Side-chain replacements in a nanobody designed against a sulfur carrier protein

The target is the molybdopterin synthase sulfur carrier subunit from Loigolactobacillus: MFTVKLFAVLAEQVAQNEVQLPLKTPITAATVKQAMAKKFPQTTPVLTDCLVAVNQTFVTDESFQPEEVREVALIPPVSGG

The starting binder is a 124-residue nanobody: QVQLQESGGGLVQAGGSLRLSCTTSGRTSSIYTISWFRQAPGEEREFVGAILRESGDTYYADSVKGRFTISRDNAKNTFYLQMNSLKTEDTAVYYCAAGSLRGIGVRAEDNDYWGQGTQVTVSS

The two are predicted to dock like this:
Amino acid sequence: MFTVKLFAVLAEQVAQNEVQLPLKTPITAATVKQAMAKKFPQTTPVLTDCLVAVNQTFVTDESFQPEEVREVALIPPVSGG
Amino acid sequence: QVQLQESGGGLVQAGGSLRLSCTTSGRTSSIYTISWFRQAPGEEREFVGAILRESGDTYYADSVKGRFTISRDNAKNTFYLQMNSLKTEDTAVYYCAAGSLRGIGVRAEDNDYWGQGTQVTVSS
Repeated sequence: MFTVKLFAVLAEQVAQNEVQLPLKTPITAATVKQAMAKKFPQTTPVLTDCLVAVNQTFVTDESFQPEEVREVALIPPVSGG
Repeated sequence: QVQLQESGGGLVQAGGSLRLSCTTSGRTSSIYTISWFRQAPGEEREFVGAILRESGDTYYADSVKGRFTISRDNAKNTFYLQMNSLKTEDTAVYYCAAGSLRGIGVRAEDNDYWGQGTQVTVSS
């Protein structure tokens, strides 16, 4: 189980600033979003455009082992384009 | 009204370090995030990193991870970008920007106020 920080509309949808997600090896931006959508299906539309940060760094295609991960954040864009 | 002023840019050799400053003034209590962006010639502005004004939590683009650190002074009026292990591809005009929305201003349009920019040139 990993602590995932939530911001903006994600935090509002879940009524929490942090959640616990079961993240499987390898941990990637995609698998974090998949775990979030599975536990909180109401977040799914917002997750499409969210950025994922692992250890305070935004990630795209990188993978991580569980022991490498200290924190995760899901950051939705605050304005549309 | 929030005003931002960058300083600290200059010429530095690859592998070197440089610290940029962003001084904020005006209605600074309305600021939620301070973000650093950079723009190389012919490129779009690229997000570098951000700091949440109240918590001090920081977030970084992958291209600068482990090399750049954002911090703030105790008064939360000045924010720093410490750039280490500089590469020629870090050459750009660096901007600080402020956003009042509850989120991280990773896109240029997410930010309400901008500084004028400071040139950083990394020579090989």

The site spans target strands carrying Lys5, Leu51, Ala53, Ala73 and Ile75, and loops that include Phe7, Ala8, Asn17, Gln56 to Phe58, and Pro77 to Gly80. The nanobody meets it with its CDR2 and CDR3 loops and part of its framework. Numbering is sequential along each chain and follows no antibody scheme. All structures and outcomes here are computed, and none has been tested experimentally. Each mutant is made from and compared with the current lead, initially the starting binder.

What happens with Leu52Asp and Arg107Ile, where the CDR2 leucine rests on target Phe7 and the CDR3 arginine grazes target Pro77 and Ser79? The mutant ranks lower. It has no reliable modelled placement, so its contacts are unknown, but a charged aspartate is plausibly a poor partner for an aromatic ring.

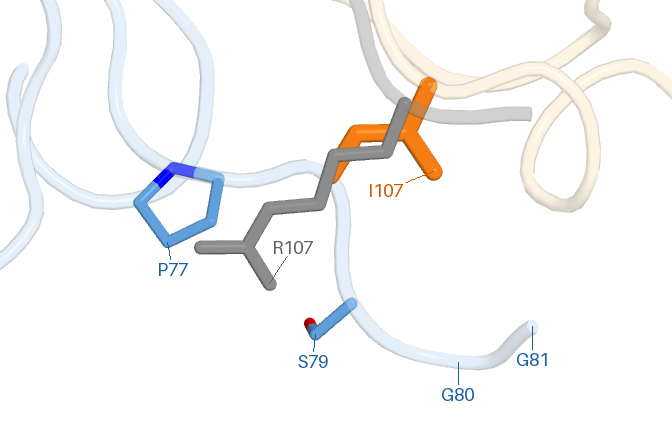
Arg107Ile is shown near target Pro77 and Ser79, with the old side chain gray, the new one orange and target residues blue. Dashes in these pictures mark polar contacts in a single prediction; the text follows the consensus of the predictions, so the two can differ.

What about Glu109Gln and Asp110Ile in CDR3, where the glutamate has no lasting contact and the aspartate lies against target Val78? The predicted effect is negative. The complex is too uncertain to show why, even though isoleucine might seem a natural neighbor for valine.

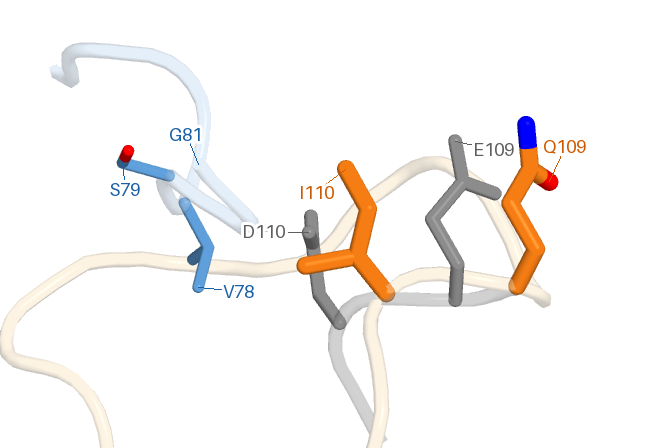
Asp110Ile and Glu109Gln are shown with target Val78, Ser79 and Gly81.

How do Gly99Leu and Leu101Gly fare in CDR3, given that the glycine has no steady partner and the leucine touches target Val78? The pair is predicted to be advantageous and is carried forward. Leu99 takes over the contact with target Val78, while Gly101 makes none. Binder Ile104 gains target Phe7 and binder Asp110 hydrogen bonds to the target Val78 backbone, although binder Tyr59 loses target Ile75. Moving the leucine may let the loop settle more favorably.

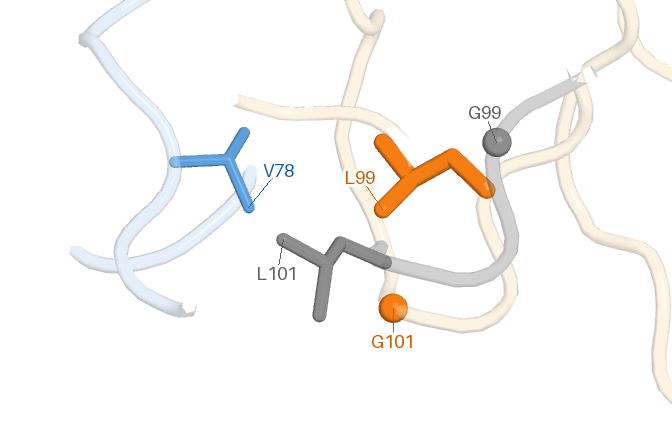
Leu101Gly and Gly99Leu are shown beside target Val78.

What follows from Tyr59Val, Leu99Phe and Arg107Asn? The CDR2 tyrosine covers target Phe7, Ala53, Gln56, Phe58 and Ala73, while the leucine meets target Val78 and the arginine target Pro77. Computed binding goes down sharply, and no dependable pose emerges. Valine probably cannot span the surface that the tyrosine ring covers, though the other replacements may contribute.

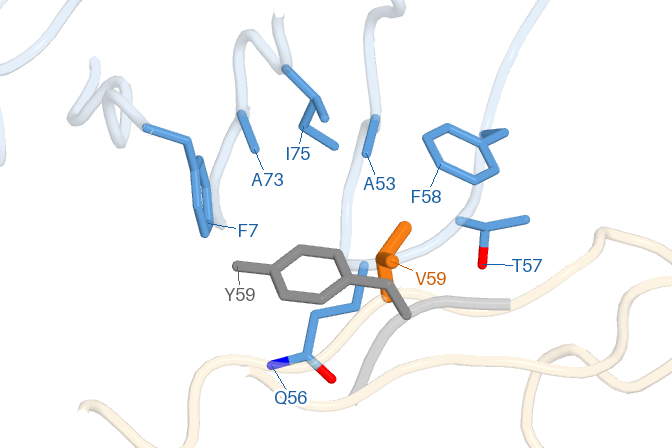
Tyr59Val is shown among target Phe7, Ala53, Gln56, Phe58 and Ala73.

What do the charge reversals Arg102Glu and Glu109Arg do? The CDR3 arginine hydrogen bonds to target Asn17 and, backbone to backbone, to target Ala8, while the glutamate brushes target Gly80. This mutant ranks worse. Glu102 still touches target Ala8 but loses both bonds and sits near target Glu12, which likely repels it. Arg109 only skims target Gly81, and the recently gained contacts of binder Ile104 and Asp110 disappear.

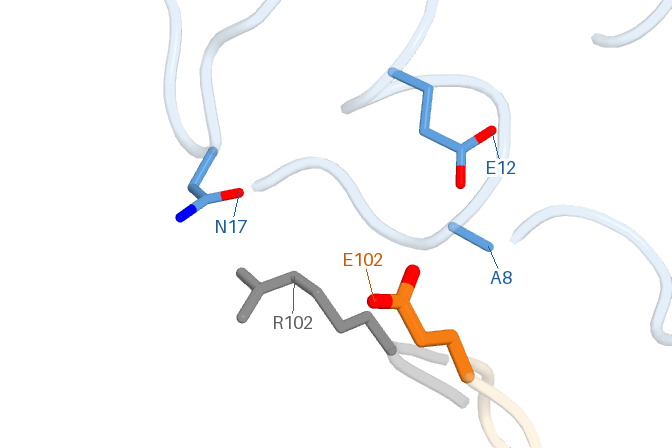
Arg102Glu is shown with target Ala8, Glu12 and Asn17.

How does the design respond to Ile34Val, at a CDR1 position off the interface, and Gly103Thr, where CDR3 lightly touches target Phe7, Ala8 and Val78? It ranks higher and becomes the current lead. Thr103 hydrogen bonds to the backbone of target Pro76 and binder Ile104 reaches target Phe58, although the bonds to target Asn17 and Val78 are lost. The new bond may help, but Val34, still without contacts, could act indirectly.

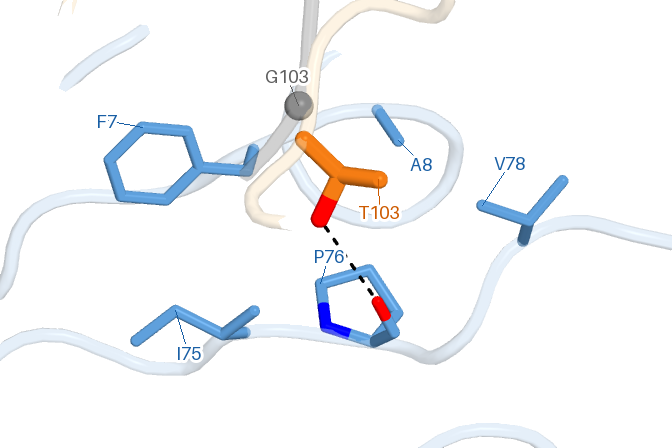
Gly103Thr is shown with target Phe7, Ala8, Pro76 and Val78.

What comes of Leu99Thr, Arg107Phe and Asp110Gly, when the leucine and aspartate both rest on target Val78 and the arginine grazes it and target Pro77? The combination is predicted to be damaging. Phe107 settles against target Leu51 and Pro77, but Thr99 leaves target Val78 and Gly110 hardly reaches it. The bond to target Pro76 also goes, while that to Asn17 returns. Uncovering the valine may outweigh the gains.

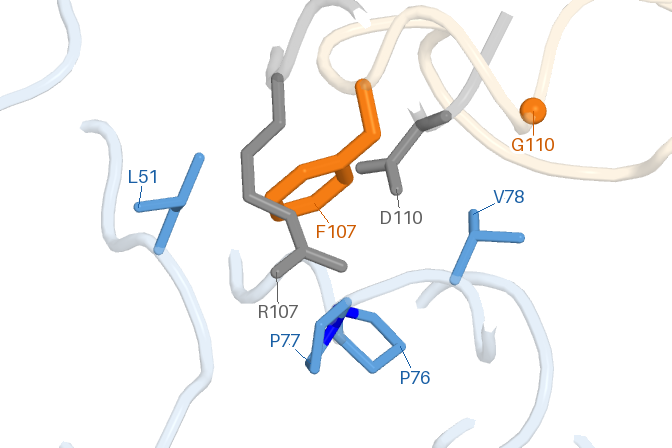
Arg107Phe and Asp110Gly are shown with target Leu51, Pro77 and Val78.

What if CDR3 receives Ile104Leu and Val106Lys, where the isoleucine contacts target Phe58 and Ile75 and the valine target Leu51 and Phe58? The pair is predicted to be tolerated, ranking about the same, and the current lead stays. However, the nanobody sits differently, with Leu104 brushing target Asn17 and Glu18 and Lys106 lacking a partner. The tie therefore does not show that lysine suits the original hydrophobic patch.

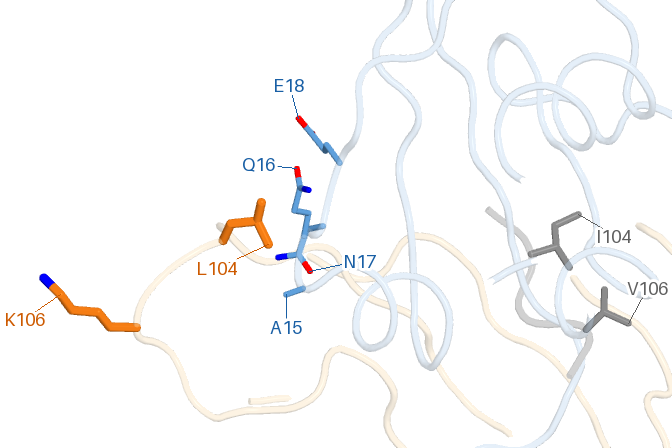
Ile104Leu and Val106Lys are shown near target Asn17 and Glu18, with the old binder laid onto the new pose.

How do Thr103Val and Val106Leu compare with the current lead, whose threonine bonds to target Pro76 and whose valine meets target Leu51 and Phe58? The mutant ranks far lower. Leu106 keeps the same partners, while Val103, lacking a hydroxyl, trades the bond for contact with target Phe7 and Ile75. Binder Tyr59 regains target Ile75, but binder Tyr32, Leu99 and Arg102 lose their respective links to target Phe7, Val78 and Ala8, suggesting an unfavorable shift of the loops.

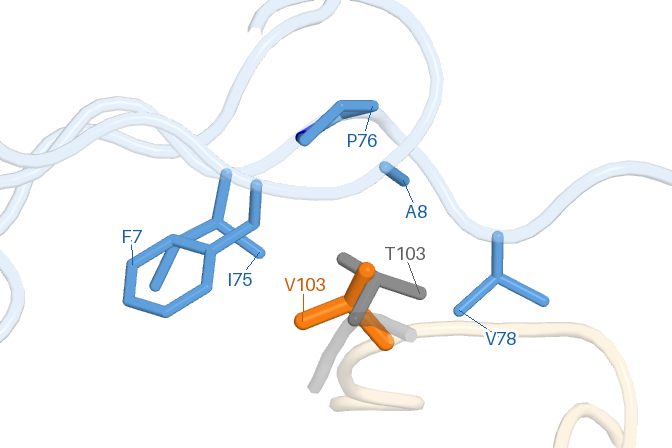
Thr103Val is shown with target Phe7, Ile75 and Pro76.

What is the effect of Arg53Trp, Arg102Lys and Thr103Asp? Arg53 in CDR2 has no stable contact, while Arg102 and Thr103 bond to the target backbone at Ala8 and Pro76, respectively. The predicted effect is strongly negative, and the nanobody cannot be placed reliably. One possible cause is the cost of burying a charged aspartate beside largely nonpolar target residues.

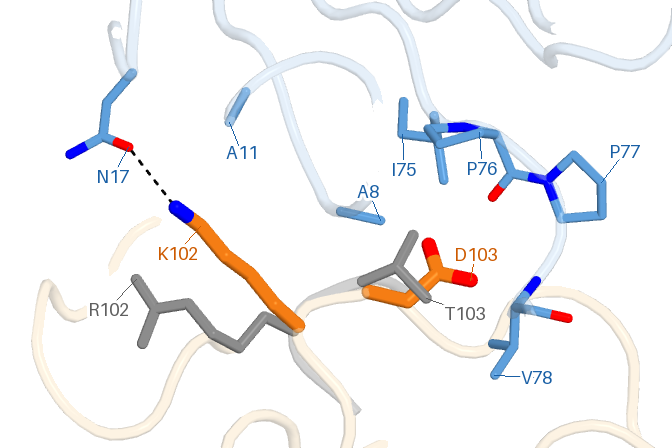
Thr103Asp and Arg102Lys are shown with target Ala8, Asn17 and Pro76.

Where do Thr33Ser, Thr103Gly and Glu109Arg leave the design, given that only Thr103 has a steady contact, its bond to target Pro76? Computed binding goes up, and all three enter the current lead. Ser33 stays off the target, Gly103 grazes target Phe7 and Val78, and Arg109 skims target Ser79 and Gly80. Binder Ile104 loses target Phe58, but binder Arg102 and Asp110 recover their bonds to target Asn17 and Val78. Glycine may permit those bonds, yet it merely restores an earlier residue, so the other replacements probably matter too.

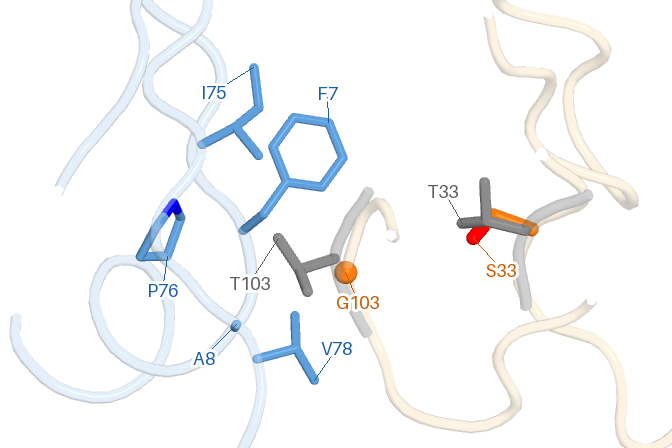
Thr103Gly and Thr33Ser are shown with target Phe7, Pro76 and Val78.

What happens with Tyr32Met and Arg102Glu, where the CDR1 tyrosine leans on target Phe7 and the arginine bonds to target Ala8 and Asn17? The mutant ranks far worse. Met32 makes no lasting contact, and Glu102 again touches target Ala8 without either bond, close to target Glu12. Lost aromatic packing and charge repulsion probably add up.

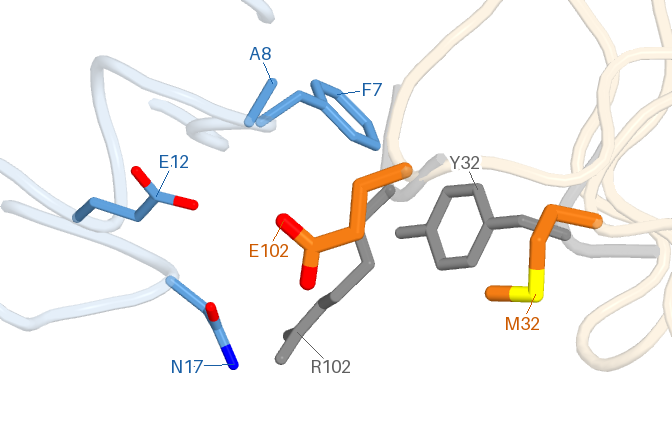
Arg102Glu and Tyr32Met are shown with target Phe7, Ala8, Glu12 and Asn17.

What about Thr58His and Asp110Leu, when the threonine's backbone bonds to target Gln56 and the aspartate both touches target Val78 and bonds to its backbone? They are predicted to be very damaging. His58 contacts and bonds to target Gln56. Leu110 lies against target Pro77 and Val78, but its side chain cannot hydrogen bond, and binder Tyr32 loses target Phe7. Nonpolar contact seems a poor substitute for the aspartate.

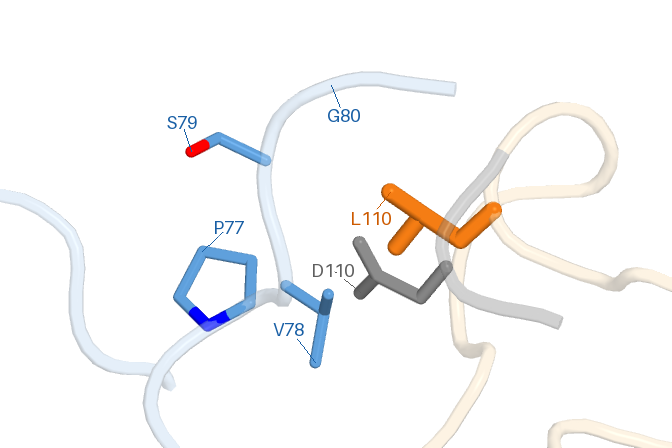
Asp110Leu is shown with target Pro77, Val78 and Ser79.

How do Leu99Lys and Gly103Met fare, with the leucine resting on target Val78 and the glycine just reaching target Phe7 and Val78? Computed binding goes down steeply. Met103 meets target Val78, but Lys99 does not, and the bonds from binder Thr58 and Asp110 vanish. Lysine likely suits the valine poorly, and methionine may crowd the loop.

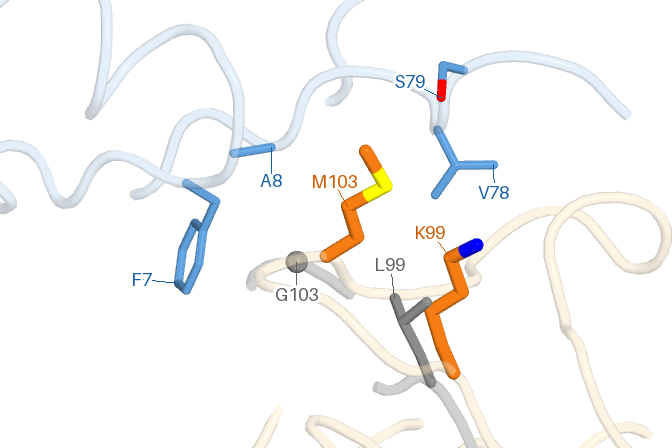
Gly103Met and Leu99Lys are shown with target Phe7, Ala8 and Val78.

What do Asp57Glu and Arg107Phe bring, where the CDR2 aspartate forms a salt bridge with target Lys5 and the arginine lies on target Pro77? The mutant ranks lower. Glu57 keeps the salt bridge and Phe107 touches target Leu51 as well as Pro77, so the contacts do not explain the drop.

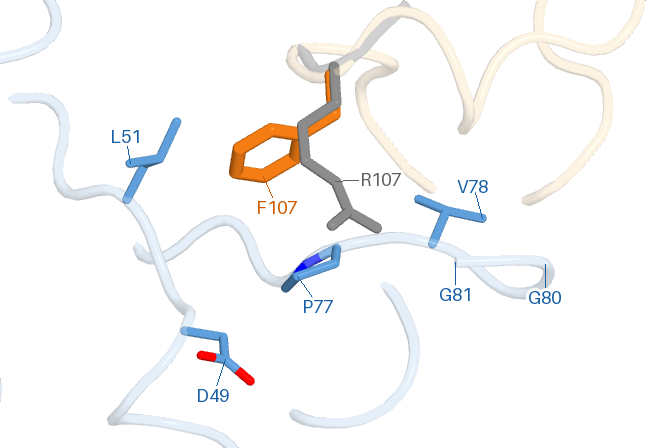
Arg107Phe is shown with target Leu51 and Pro77.

What results from Arg53Trp and Glu54Ser in CDR2 with Ser100Arg in CDR3, all at positions without a steady target partner? The predicted effect is negative. None of the new side chains engages the target either, which leaves the cause unclear.

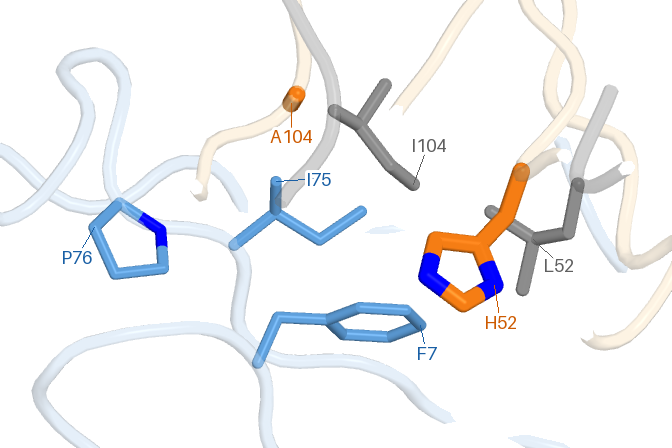
Ser100Arg is shown with no target residue close enough to draw.

How does the design take Asp57Thr, Leu99Ile and Arg109Lys? The aspartate pairs with target Lys5, the leucine touches target Val78, and the arginine skims target Ser79 and Gly80. The mutant ranks worse. Ile99 keeps target Val78, Lys109 grazes target Gly81, and Thr57 only brushes target Gln56. The lost salt bridge is a likely contributor, though it is not tested alone.

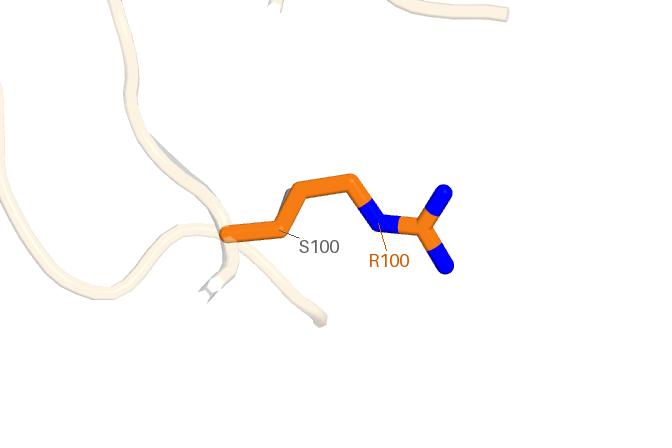
is not used



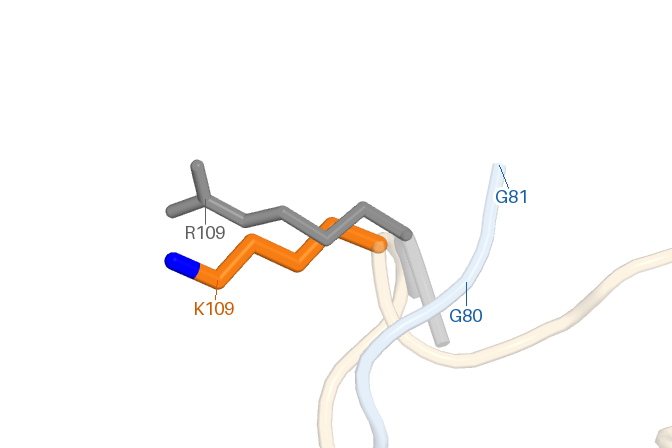
Arg109Lys is shown with target Gly80 and Gly81.

What follows from Arg102Ile and Asp110Trp, which replace the residues bonding to target Ala8, Asn17 and Val78? The mutant ranks far lower. Ile102 touches target Ala8, Trp110 spreads over target Leu51 and Pro76 to Val78, and binder Arg107 gains target Leu51. The hydrogen bonds at both replaced positions are gone, however, and broader packing apparently does not compensate.

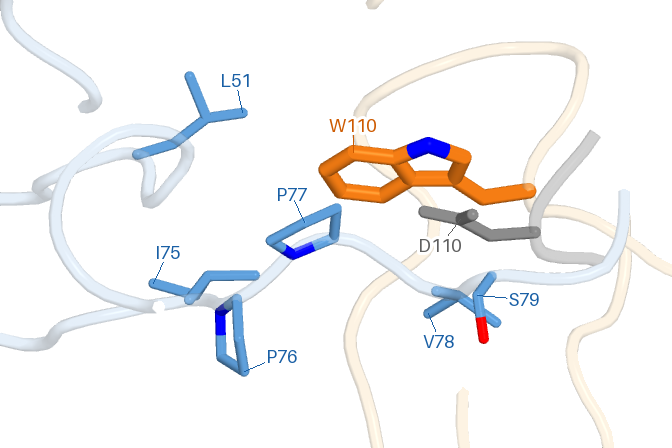
Asp110Trp is shown with target Leu51, Pro76, Pro77 and Val78.

The best design overall carries Thr33Ser, Ile34Val, Gly99Leu, Leu101Gly and Glu109Arg. It ranks far better than the start, with moderate confidence in its predicted interface.

Its sequence is: QVQLQESGGGLVQAGGSLRLSCTTSGRTSSIYSVSWFRQAPGEEREFVGAILRESGDTYYADSVKGRFTISRDNAKNTFYLQMNSLKTEDTAVYYCAALSGRGIGVRARDNDYWGQGTQVTVSS

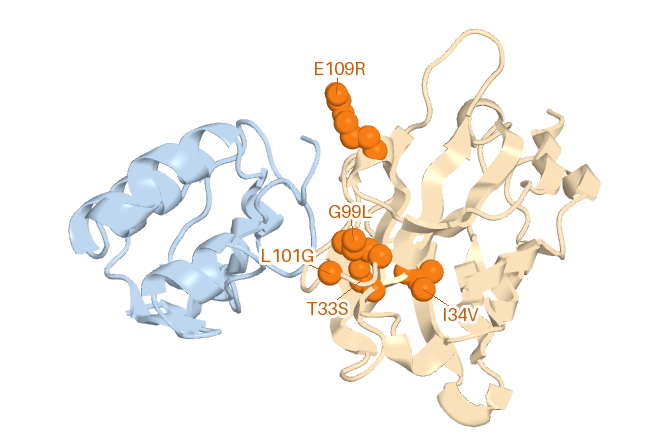
The whole final complex is shown with the target pale blue, the binder pale orange and side chains that differ from the start as orange spheres.

What does this target want from a binder? The predictions favor aromatic and aliphatic side chains over its nonpolar surface. Binder Tyr59 spans the patch around target Phe7 and Phe58, supported by binder Tyr32, Phe47 and Leu52. In CDR3, Ile104 meets target Phe7 and Ile75, Val106 meets target Leu51 and Phe58, Arg107 lies on target Pro77, and Leu99, introduced together with Gly101, covers target Val78.

They also favor specific polar partners: binder Asp57 for target Lys5, binder Arg102 for target Ala8 and Asn17, binder Asp110 at target Val78, and backbone bonds from binder Thr58 and Tyr60 to the target's Gln56 to Phe58 loop. Binder position 103 does best with glycine or threonine. Since replacements always come in groups, the cautions are inferences: the predictions disfavor an acid at binder position 102 near target Glu12, shrinking binder Tyr59, and trading hydrogen-bonding side chains for hydrophobic bulk.